User: The target is a polyketide cyclase from Actinomycetes, possibly a single domain of it.

Target sequence: MVDRDTRGTIGDVDRLLRFVLGPGRLPEWIRASLAAKDTLLVEEGLTGTVTYRGFRAPGRYSSWRKETVTGAIAIAPDRLVVWAGHFRHIDVPLTHPVRGTVEVRAERPDRVCFAYDAGATNPERAGRVEVRLRTAQAERIAHLLTRPGPPGSGRP

Starting minibinder, 65 residues: SRERREREARVHRLFVPIAKAYLKKQLGEPLDPGAAAELERKIAEFVARNSDGMLERLEAFLKSQ

A model of the two together, with the target as the first chain:
Amino acid sequence: MVDRDTRGTIGDVDRLLRFVLGPGRLPEWIRASLAAKDTLLVEEGLTGTVTYRGFRAPGRYSSWRKETVTGAIAIAPDRLVVWAGHFRHIDVPLTHPVRGTVEVRAERPDRVCFAYDAGATNPERAGRVEVRLRTAQAERIAHLLTRPGPPGSGRP
Amino acid sequence: SRERREREARVHRLFVPIAKAYLKKQLGEPLDPGAAAELERKIAEFVARNSDGMLERLEAFLKSQ
Repeated sequence: MVDRDTRGTIGDVDRLLRFVLGPGRLPEWIRASLAAKDTLLVEEGLTGTVTYRGFRAPGRYSSWRKETVTGAIAIAPDRLVVWAGHFRHIDVPLTHPVRGTVEVRAERPDRVCFAYDAGATNPERAGRVEVRLRTAQAERIAHLLTRPGPPGSGRP
Repeated sequence: SRERREREARVHRLFVPIAKAYLKKQLGEPLDPGAAAELERKIAEFVARNSDGMLERLEAFLKSQ
């Protein structure tokens, strides 16, 4: 809604687009859960994209699609959460083998990419999904999530 | 009304190219056609949710860009 702070919103294309793409916030119940766990990093309102390759879900099929989103990233000692476009793309325990199904890399100092197989966390889905979010903390995020893993799983 | 729909169309027509240019700059690459189509849809939904007075303000702002 534009009418709540129209002067600041109208004078700034970025703020106007947040009304179009959404604020890119975590749901309150996730925020509350993370606050109780000594959260290492929370960033919200991040501009980015989501790319879907061969994506299938009930009622939705896309061989290739890319959309602009706003998103959020949260990292706690035992948990990674990534939201984009009002959708929970990633919510995995960091110590569980399912973490290995998520690739994380800093493609630029200000862009982090999370790539995952949609079927790995939801058997009703298939395809590959890449969430790219602009953040000045891209390298720190990748560092916080770097772990010894199978050869090639964190490849530069 | 017809006047409302015409205002929505004008605002949408102004907003889309501005949004595409801004996002191209923010993302460091042009939007592909599919991403552009989704953005246009989201802009249309946003425009439809605003009051007539707010659409008037939006039109003036977008024209100044």

What is the site like?

Model: The target offers a hydrophobic helical patch, including Val13, Leu16, Leu17, Phe19 and Val20, beside strands bearing charged residues such as Arg65, Lys66, Glu67 and Arg134. All three binder helices touch the patch, and the first two also reach the strands. Every structure and outcome here is computed, with nothing measured. Each variant is built on and compared with the incumbent, the best design so far.

User: What does Leu27Pro + Leu39Val do to the binder?

Model: It is predicted to diminish binding sharply. Leu27, in the first helix, rests against target Gly48 and Thr49, while Leu39 grazes target Leu21. The variant cannot be placed reliably, so helix distortion by proline is only a possible cause.

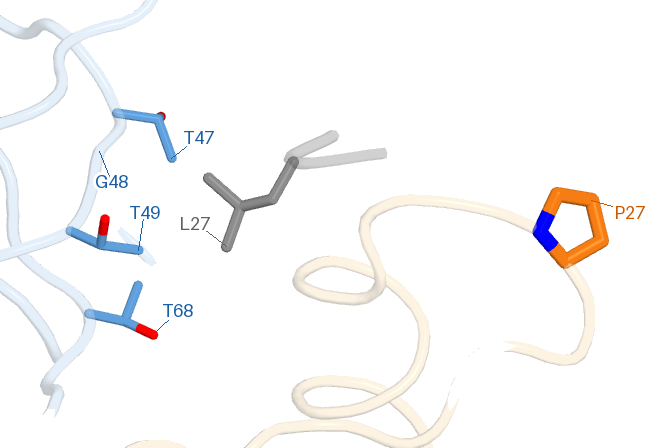
Leu27Pro is overlaid on the earlier pose near target Gly48 and Thr49, with the old side chain gray, the new orange and target residues blue. The close-ups each come from a single predicted structure, whose polar contacts are dashed; a bond that most other predictions lack is treated as absent in the text.

User: And Ala35Lys + Phe61Val?

Model: This variant ranks far lower. Phe61, in the third helix, covers target Ile10 through Val13 and Leu16, a span valine probably cannot match. Ala35 lies at the edge of target Lys66 and Glu67. The new contacts are too uncertain to describe.

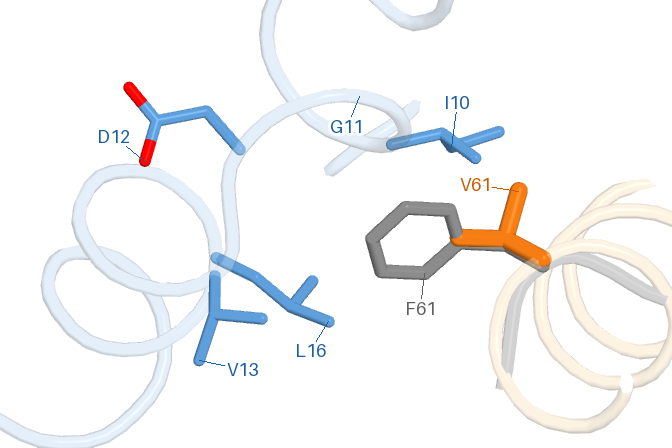
Phe61Val is overlaid on the earlier pose beside target Ile10, Val13 and Leu16.

User: How about Ile18Val + Glu29Arg?

Model: The pair is predicted to destabilize the complex severely. Ile18 meets target Val13, and Glu29 forms a salt bridge from the binder's loop to target Lys66. No dependable pose emerges, but shortening one side chain and reversing the other's charge could undo both contacts.

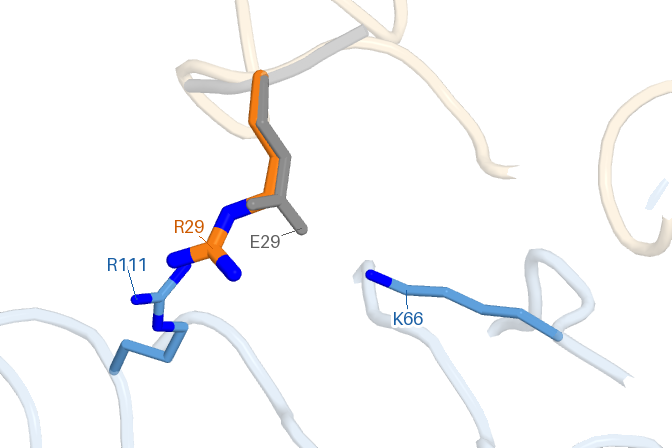
Glu29Arg is overlaid on the earlier pose near target Lys66 and Arg111.

User: What happens with Ala19Phe + Ala35Arg?

Model: It ranks much lower. Ala19 sits against target Leu17, where a rigid ring may not fit, and Arg35 would bring positive charge near target Lys66. Both explanations are guesses, since the variant's placement is unresolved.

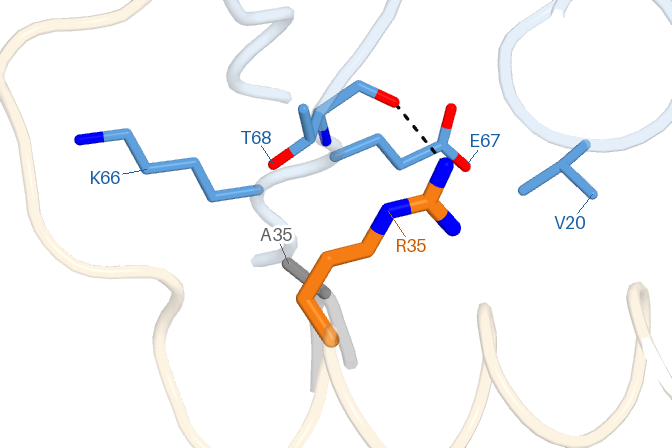
Ala35Arg appears with target Lys66, Glu67 and Thr68.

User: Leu31Phe + Lys42Glu?

Model: These substitutions are predicted to impair binding greatly. Leu31 brushes target Thr68, whose backbone accepts a hydrogen bond from binder Lys42. Glutamate's carboxylate cannot donate that bond, though there is no trustworthy structure to confirm the cause.

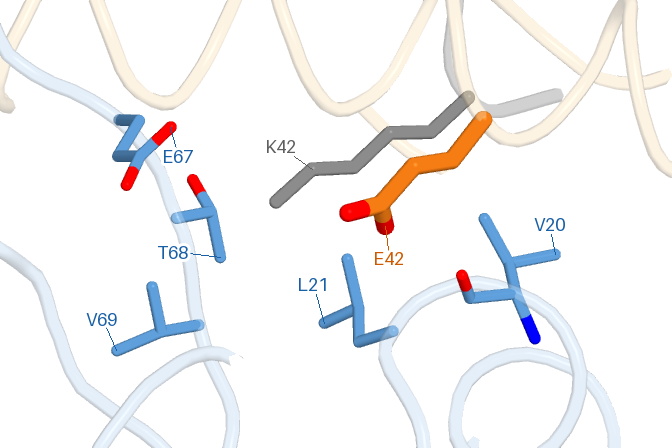
Lys42Glu is overlaid on the earlier pose beside target Glu67 and Thr68.

User: What about Glu38Arg + Phe61Met?

Model: This is predicted to boost binding and becomes the incumbent. In the second helix, Glu38 pairs with target Arg65 but sits near the like-charged target Glu67; Arg38 lies against both. Met61 retains target Asp12 and Leu16 from phenylalanine's broader footprint. Relief of repulsion between the acids may help, but a salt bridge is also lost, and neither substitution can be credited alone.

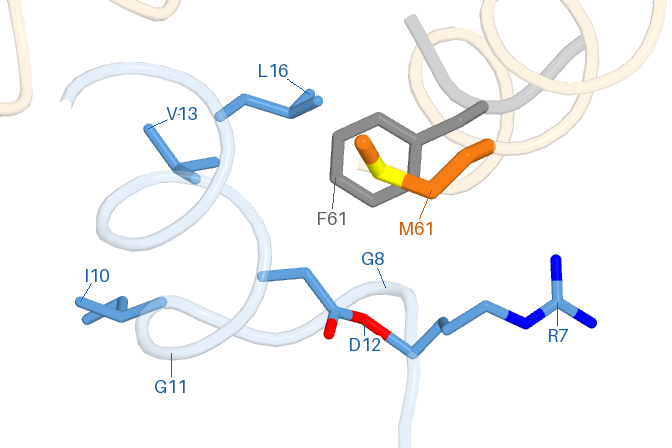
Phe61Met is shown with target Asp12, Val13 and Leu16.

User: How does Gln26Glu + Glu40Arg fare?

Model: It ranks lower. Gln26 hydrogen-bonds to target Arg134, whereas Glu26 holds no lasting contact despite its complementary charge. Position 40 has no stable target partner either way, so the lost bonds are the likelier explanation.

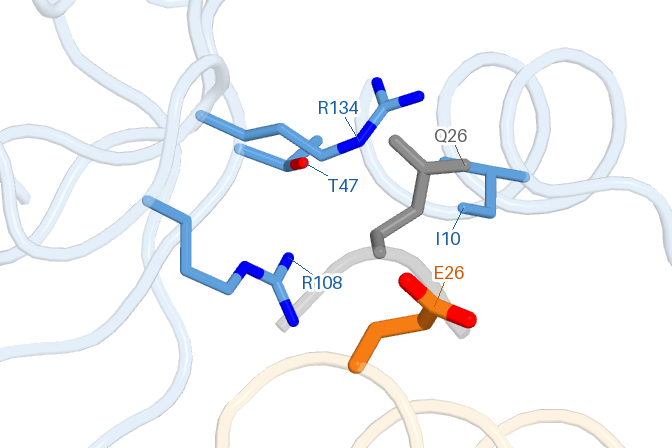
Gln26Glu appears with target Thr47, Arg108 and Arg134.

User: And Glu29Asp + Arg38Ser?

Model: The variant is predicted to diminish binding. Asp29 replaces faint contacts with a salt bridge to target Arg108. Ser38 keeps target Glu67 and bonds to the backbone of target Thr68, but leaves target Arg65. Binder Gln26 also loses a hydrogen bond to target Arg134, so the losses apparently outweigh the gains.

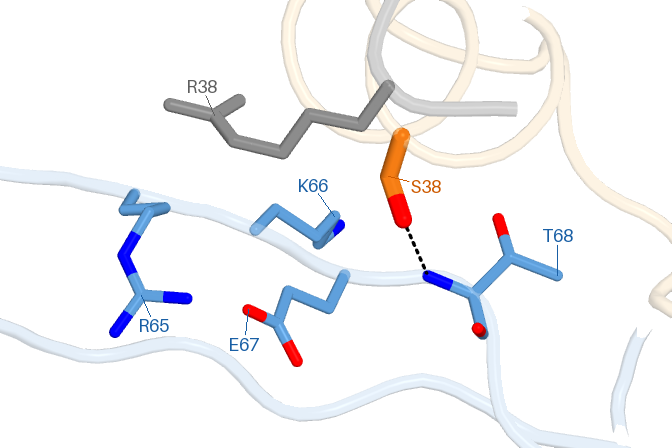
Arg38Ser is drawn beside target Arg65, Glu67 and Thr68.

User: What does Leu23Phe + Glu40Arg do?

Model: It ranks far lower. Leu23 nestles against target Leu17 and Thr68, while Phe23 only skims Thr68, and position 40 stays uninvolved. The binder shifts, and its Phe15 loses target Leu16, Leu17 and Val20. The bulkier ring may be prying the first helix away.

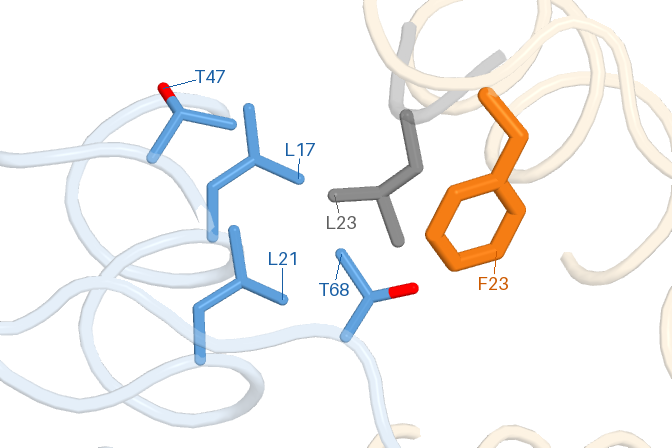
Leu23Phe is shown among target Leu17, Leu21 and Thr68.

User: Phe15Val + Lys42Met?

Model: Together they are predicted to destabilize the complex greatly. Valine would shrink Phe15's coverage of the hydrophobic patch, and methionine cannot reproduce lysine's hydrogen bond to target Thr68. This is inference from earlier contacts, as the variant has no reliable pose.

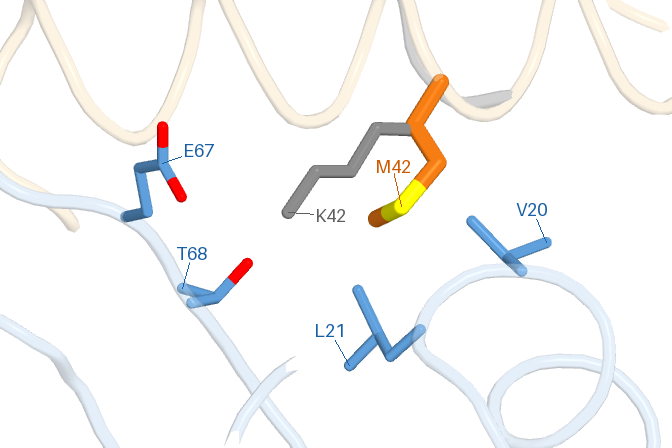
Lys42Met is overlaid on the earlier pose near target Glu67 and Thr68.

User: How about Ala19Leu + Gln65Met?

Model: This variant ranks higher, and both substitutions carry forward. In the design it replaces, Ala19 only grazes target Leu17; Leu19 presses against target Leu17 and Val20. At the binder's C-terminus, Gln65 brushes target Thr9 and Val13, whereas Met65 settles onto target Asp12, Val13 and Leu16. Binder Phe15, Leu58 and Met61 cede some contact, but the new nonpolar side chains plausibly fill the patch better.

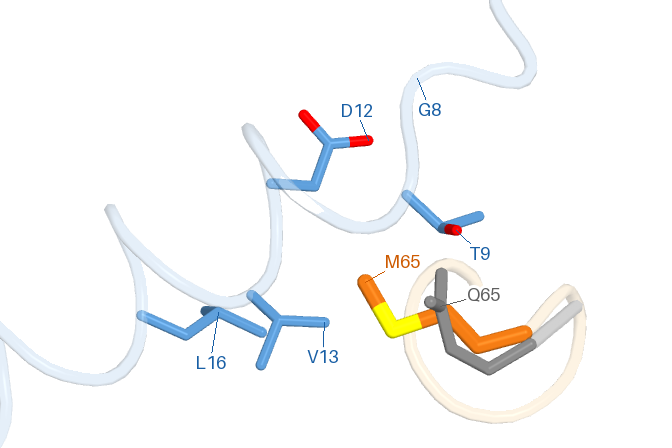
Gln65Met appears with target Asp12, Val13 and Leu16.

User: What happens with Asp32Leu + Arg49Trp?

Model: It is predicted to impair binding severely. Asp32, in the loop, leans on target Trp64, and Arg49 just reaches target Phe19. Hydrophobic replacements might seem suited to those aromatic partners, but no convincing pose results, and the cause is unclear.

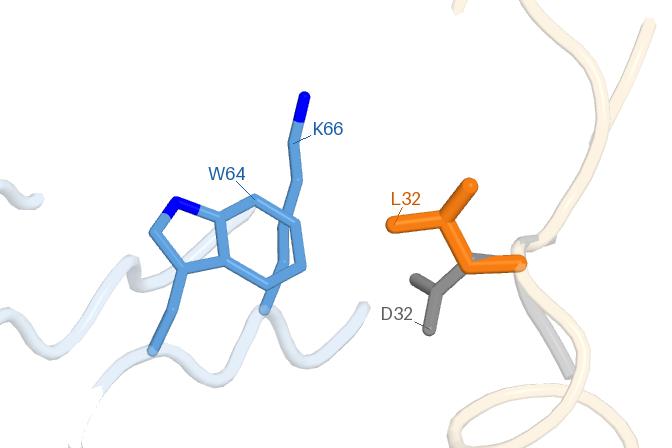
Asp32Leu is drawn with target Trp64 and Lys66.

User: And Ala35Tyr + Arg49Leu?

Model: That pair ranks much lower. Ala35 and Arg49 make only glancing contact with target Lys66 and Phe19, respectively, and the new arrangement is uncertain. Lysine, arginine and tyrosine at 35 all accompany large drops, suggesting limited room, although each comes with another substitution.

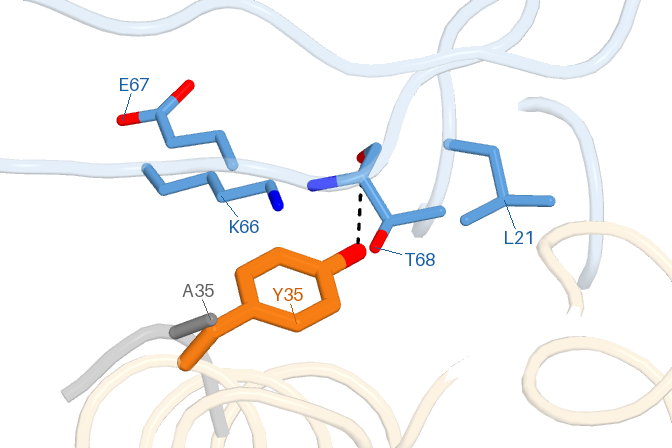
Ala35Tyr is shown near target Lys66, Glu67 and Thr68.

User: Leu31Met + Ile43Leu?

Model: These are predicted to diminish binding sharply. Leu31 fits against target Thr68 and Ile43 against target Val20, and both contacts become marginal. Binder Ile18 and Leu19 also lose target Val13 and Val20, respectively. New salt bridges elsewhere do not compensate, suggesting that side-chain shape matters even when hydrophobicity is preserved.

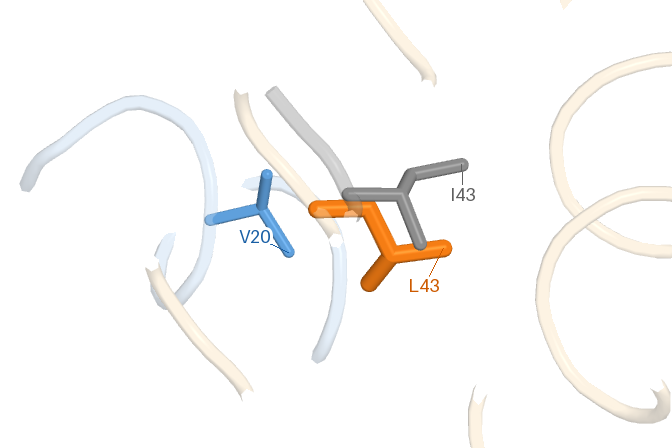
Ile43Leu appears beside target Val20.

User: How does Gln26Ile + Met65Arg fare?

Model: It ranks lower. Ile26 touches target Thr47 and Arg134 but lacks glutamine's hydrogen bond to the latter. Arg65 keeps target Val13 while giving up Asp12 and Leu16, perhaps because a charged tip suits that largely nonpolar surface poorly.

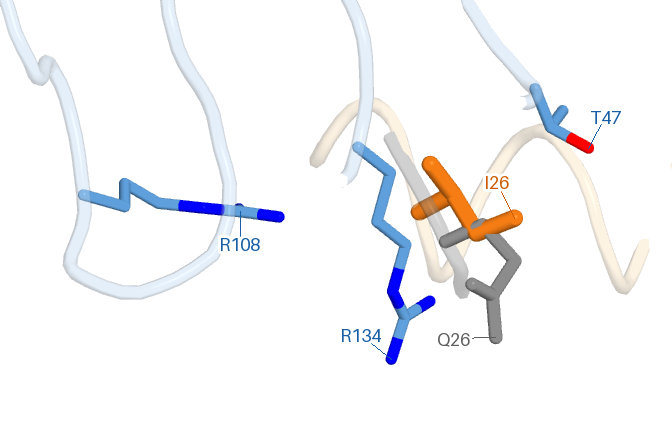
Gln26Ile is drawn with target Thr47, Arg108 and Arg134.

User: What about Arg38Glu + Met65Trp?

Model: This is predicted to destabilize the complex substantially. Glu38 loses arginine's packing against target Arg65 and puts negative charge near target Glu67. Trp65 keeps methionine's partners and adds target Thr9, while binder Gln26 loses its packing against target Arg134. Repulsion may contribute, though Arg38 also has a like-charged neighbor in target Arg65, and tryptophan's bulk cannot be ruled out.

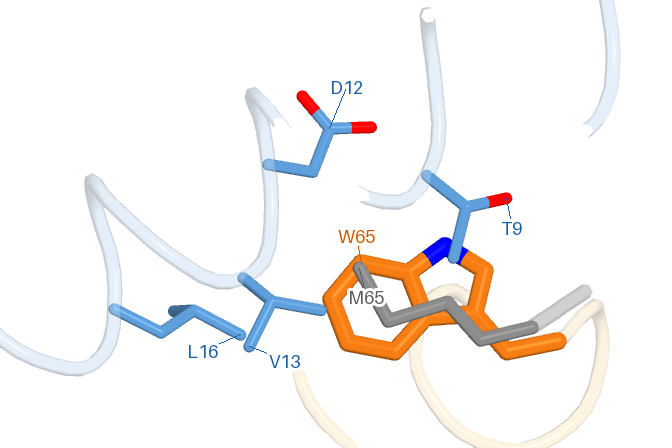
Met65Trp is shown with target Thr9, Asp12, Val13 and Leu16.

User: And Asp32Met + Arg38Gln?

Model: The variant ranks far lower. Position 32 moves from target Trp64 to Lys66, and position 38 trades target Arg65 for Glu67 and a bond to the Thr68 backbone. The binder repositions, with its Phe15, Ile18 and Leu19 each losing hydrophobic contact, which probably costs more than the new interactions return.

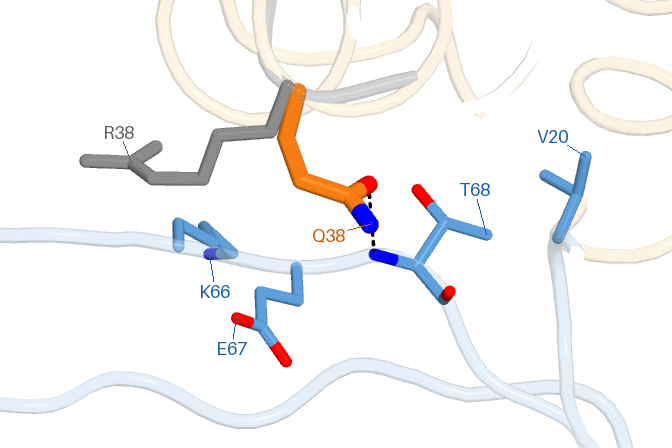
Arg38Gln appears near target Glu67 and Thr68, with the old binder overlaid on the new pose.

User: What does Lys25Glu + Gln26Trp do?

Model: It is predicted to improve binding and takes over as the incumbent. Lys25 has no lasting partner, whereas Glu25 forms a salt bridge and a backbone hydrogen bond with target Arg108. Where Gln26 engages only target Arg134, Trp26 lies against target Gly48, Arg111, Arg132, Leu133 and Arg134. Its backbone bonds to target Arg108 and Arg111, and its ring NH to the backbone of target Asp110.

Binder Tyr22 also gains target Arg134, and binder Arg38 pairs with target Glu67, although binder Leu19, Leu23 and Leu27 shed some packing. An acid beside a broad aromatic ring plausibly suits this arginine-rich surface, but their contributions cannot be separated.

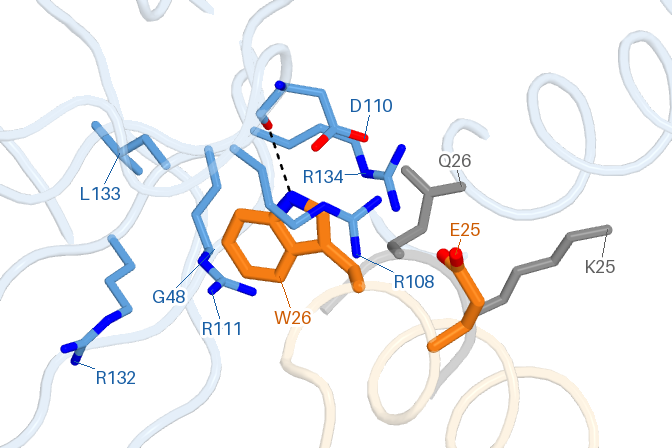
Lys25Glu + Gln26Trp is shown among target Arg108, Asp110, Arg111, Arg132 and Arg134.

User: Ile18Trp + Phe46Ile?

Model: This ranks much lower. Trp18 extends isoleucine's contact with target Val13 to Leu16 and Leu17, while Ile46 keeps target Phe19 but loses Val20. Binder Leu19 loses target Leu17, and binder Tyr22 loses target Ile10 and its bond to Asp14. The large ring may be displacing its neighbors.

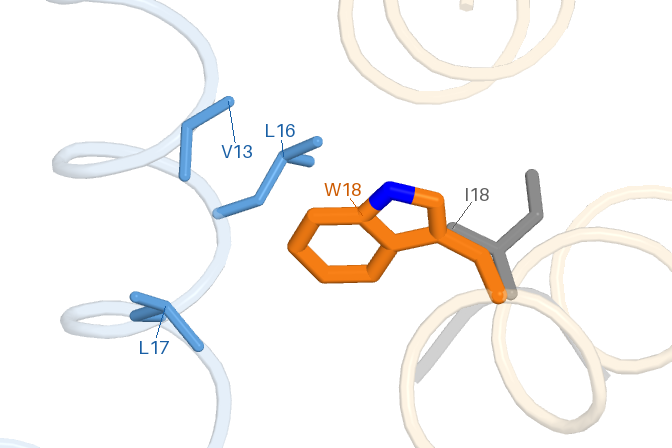
Ile18Trp is drawn with target Val13, Leu16 and Leu17.

User: Which design is best overall?

Model: The one carrying Ala19Leu + Lys25Glu + Gln26Trp + Glu38Arg + Phe61Met + Gln65Met. It ranks far higher than the start, and its interface is predicted with confidence.

Final sequence: SRERREREARVHRLFVPILKAYLKEWLGEPLDPGAAARLERKIAEFVARNSDGMLERLEAMLKSM

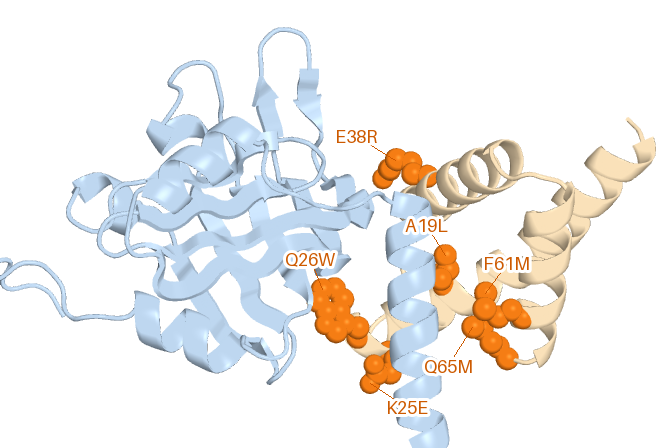
The whole final complex shows the target in pale blue and the binder in pale orange, with side chains that differ from the start as orange spheres.

User: What does this target want from a binder?

Model: The predictions favor closely fitted nonpolar side chains over the target's helical patch: binder Phe15, Ile18, Leu19, Leu23, Ile43, Phe46, Met61 and Met65, with Tyr22 hydrogen-bonding to target Asp14 and Arg134. At the target's arginine cluster, they favor an acid at binder position 25 together with tryptophan at 26. Along target Arg65 to Thr68, they favor long, positive side chains at binder positions 38 and 42, a small one at 35 and leucine at 31.

They argue against proline at 27, acids at 38 or 42, bulky rings at 18, 19 or 23, and shrinking Phe15 or Phe46. Because the substitutions come in pairs, each preference is tentative. More broadly, an added salt bridge or hydrogen bond is not expected to rescue a design that loosens its hold across the hydrophobic patch.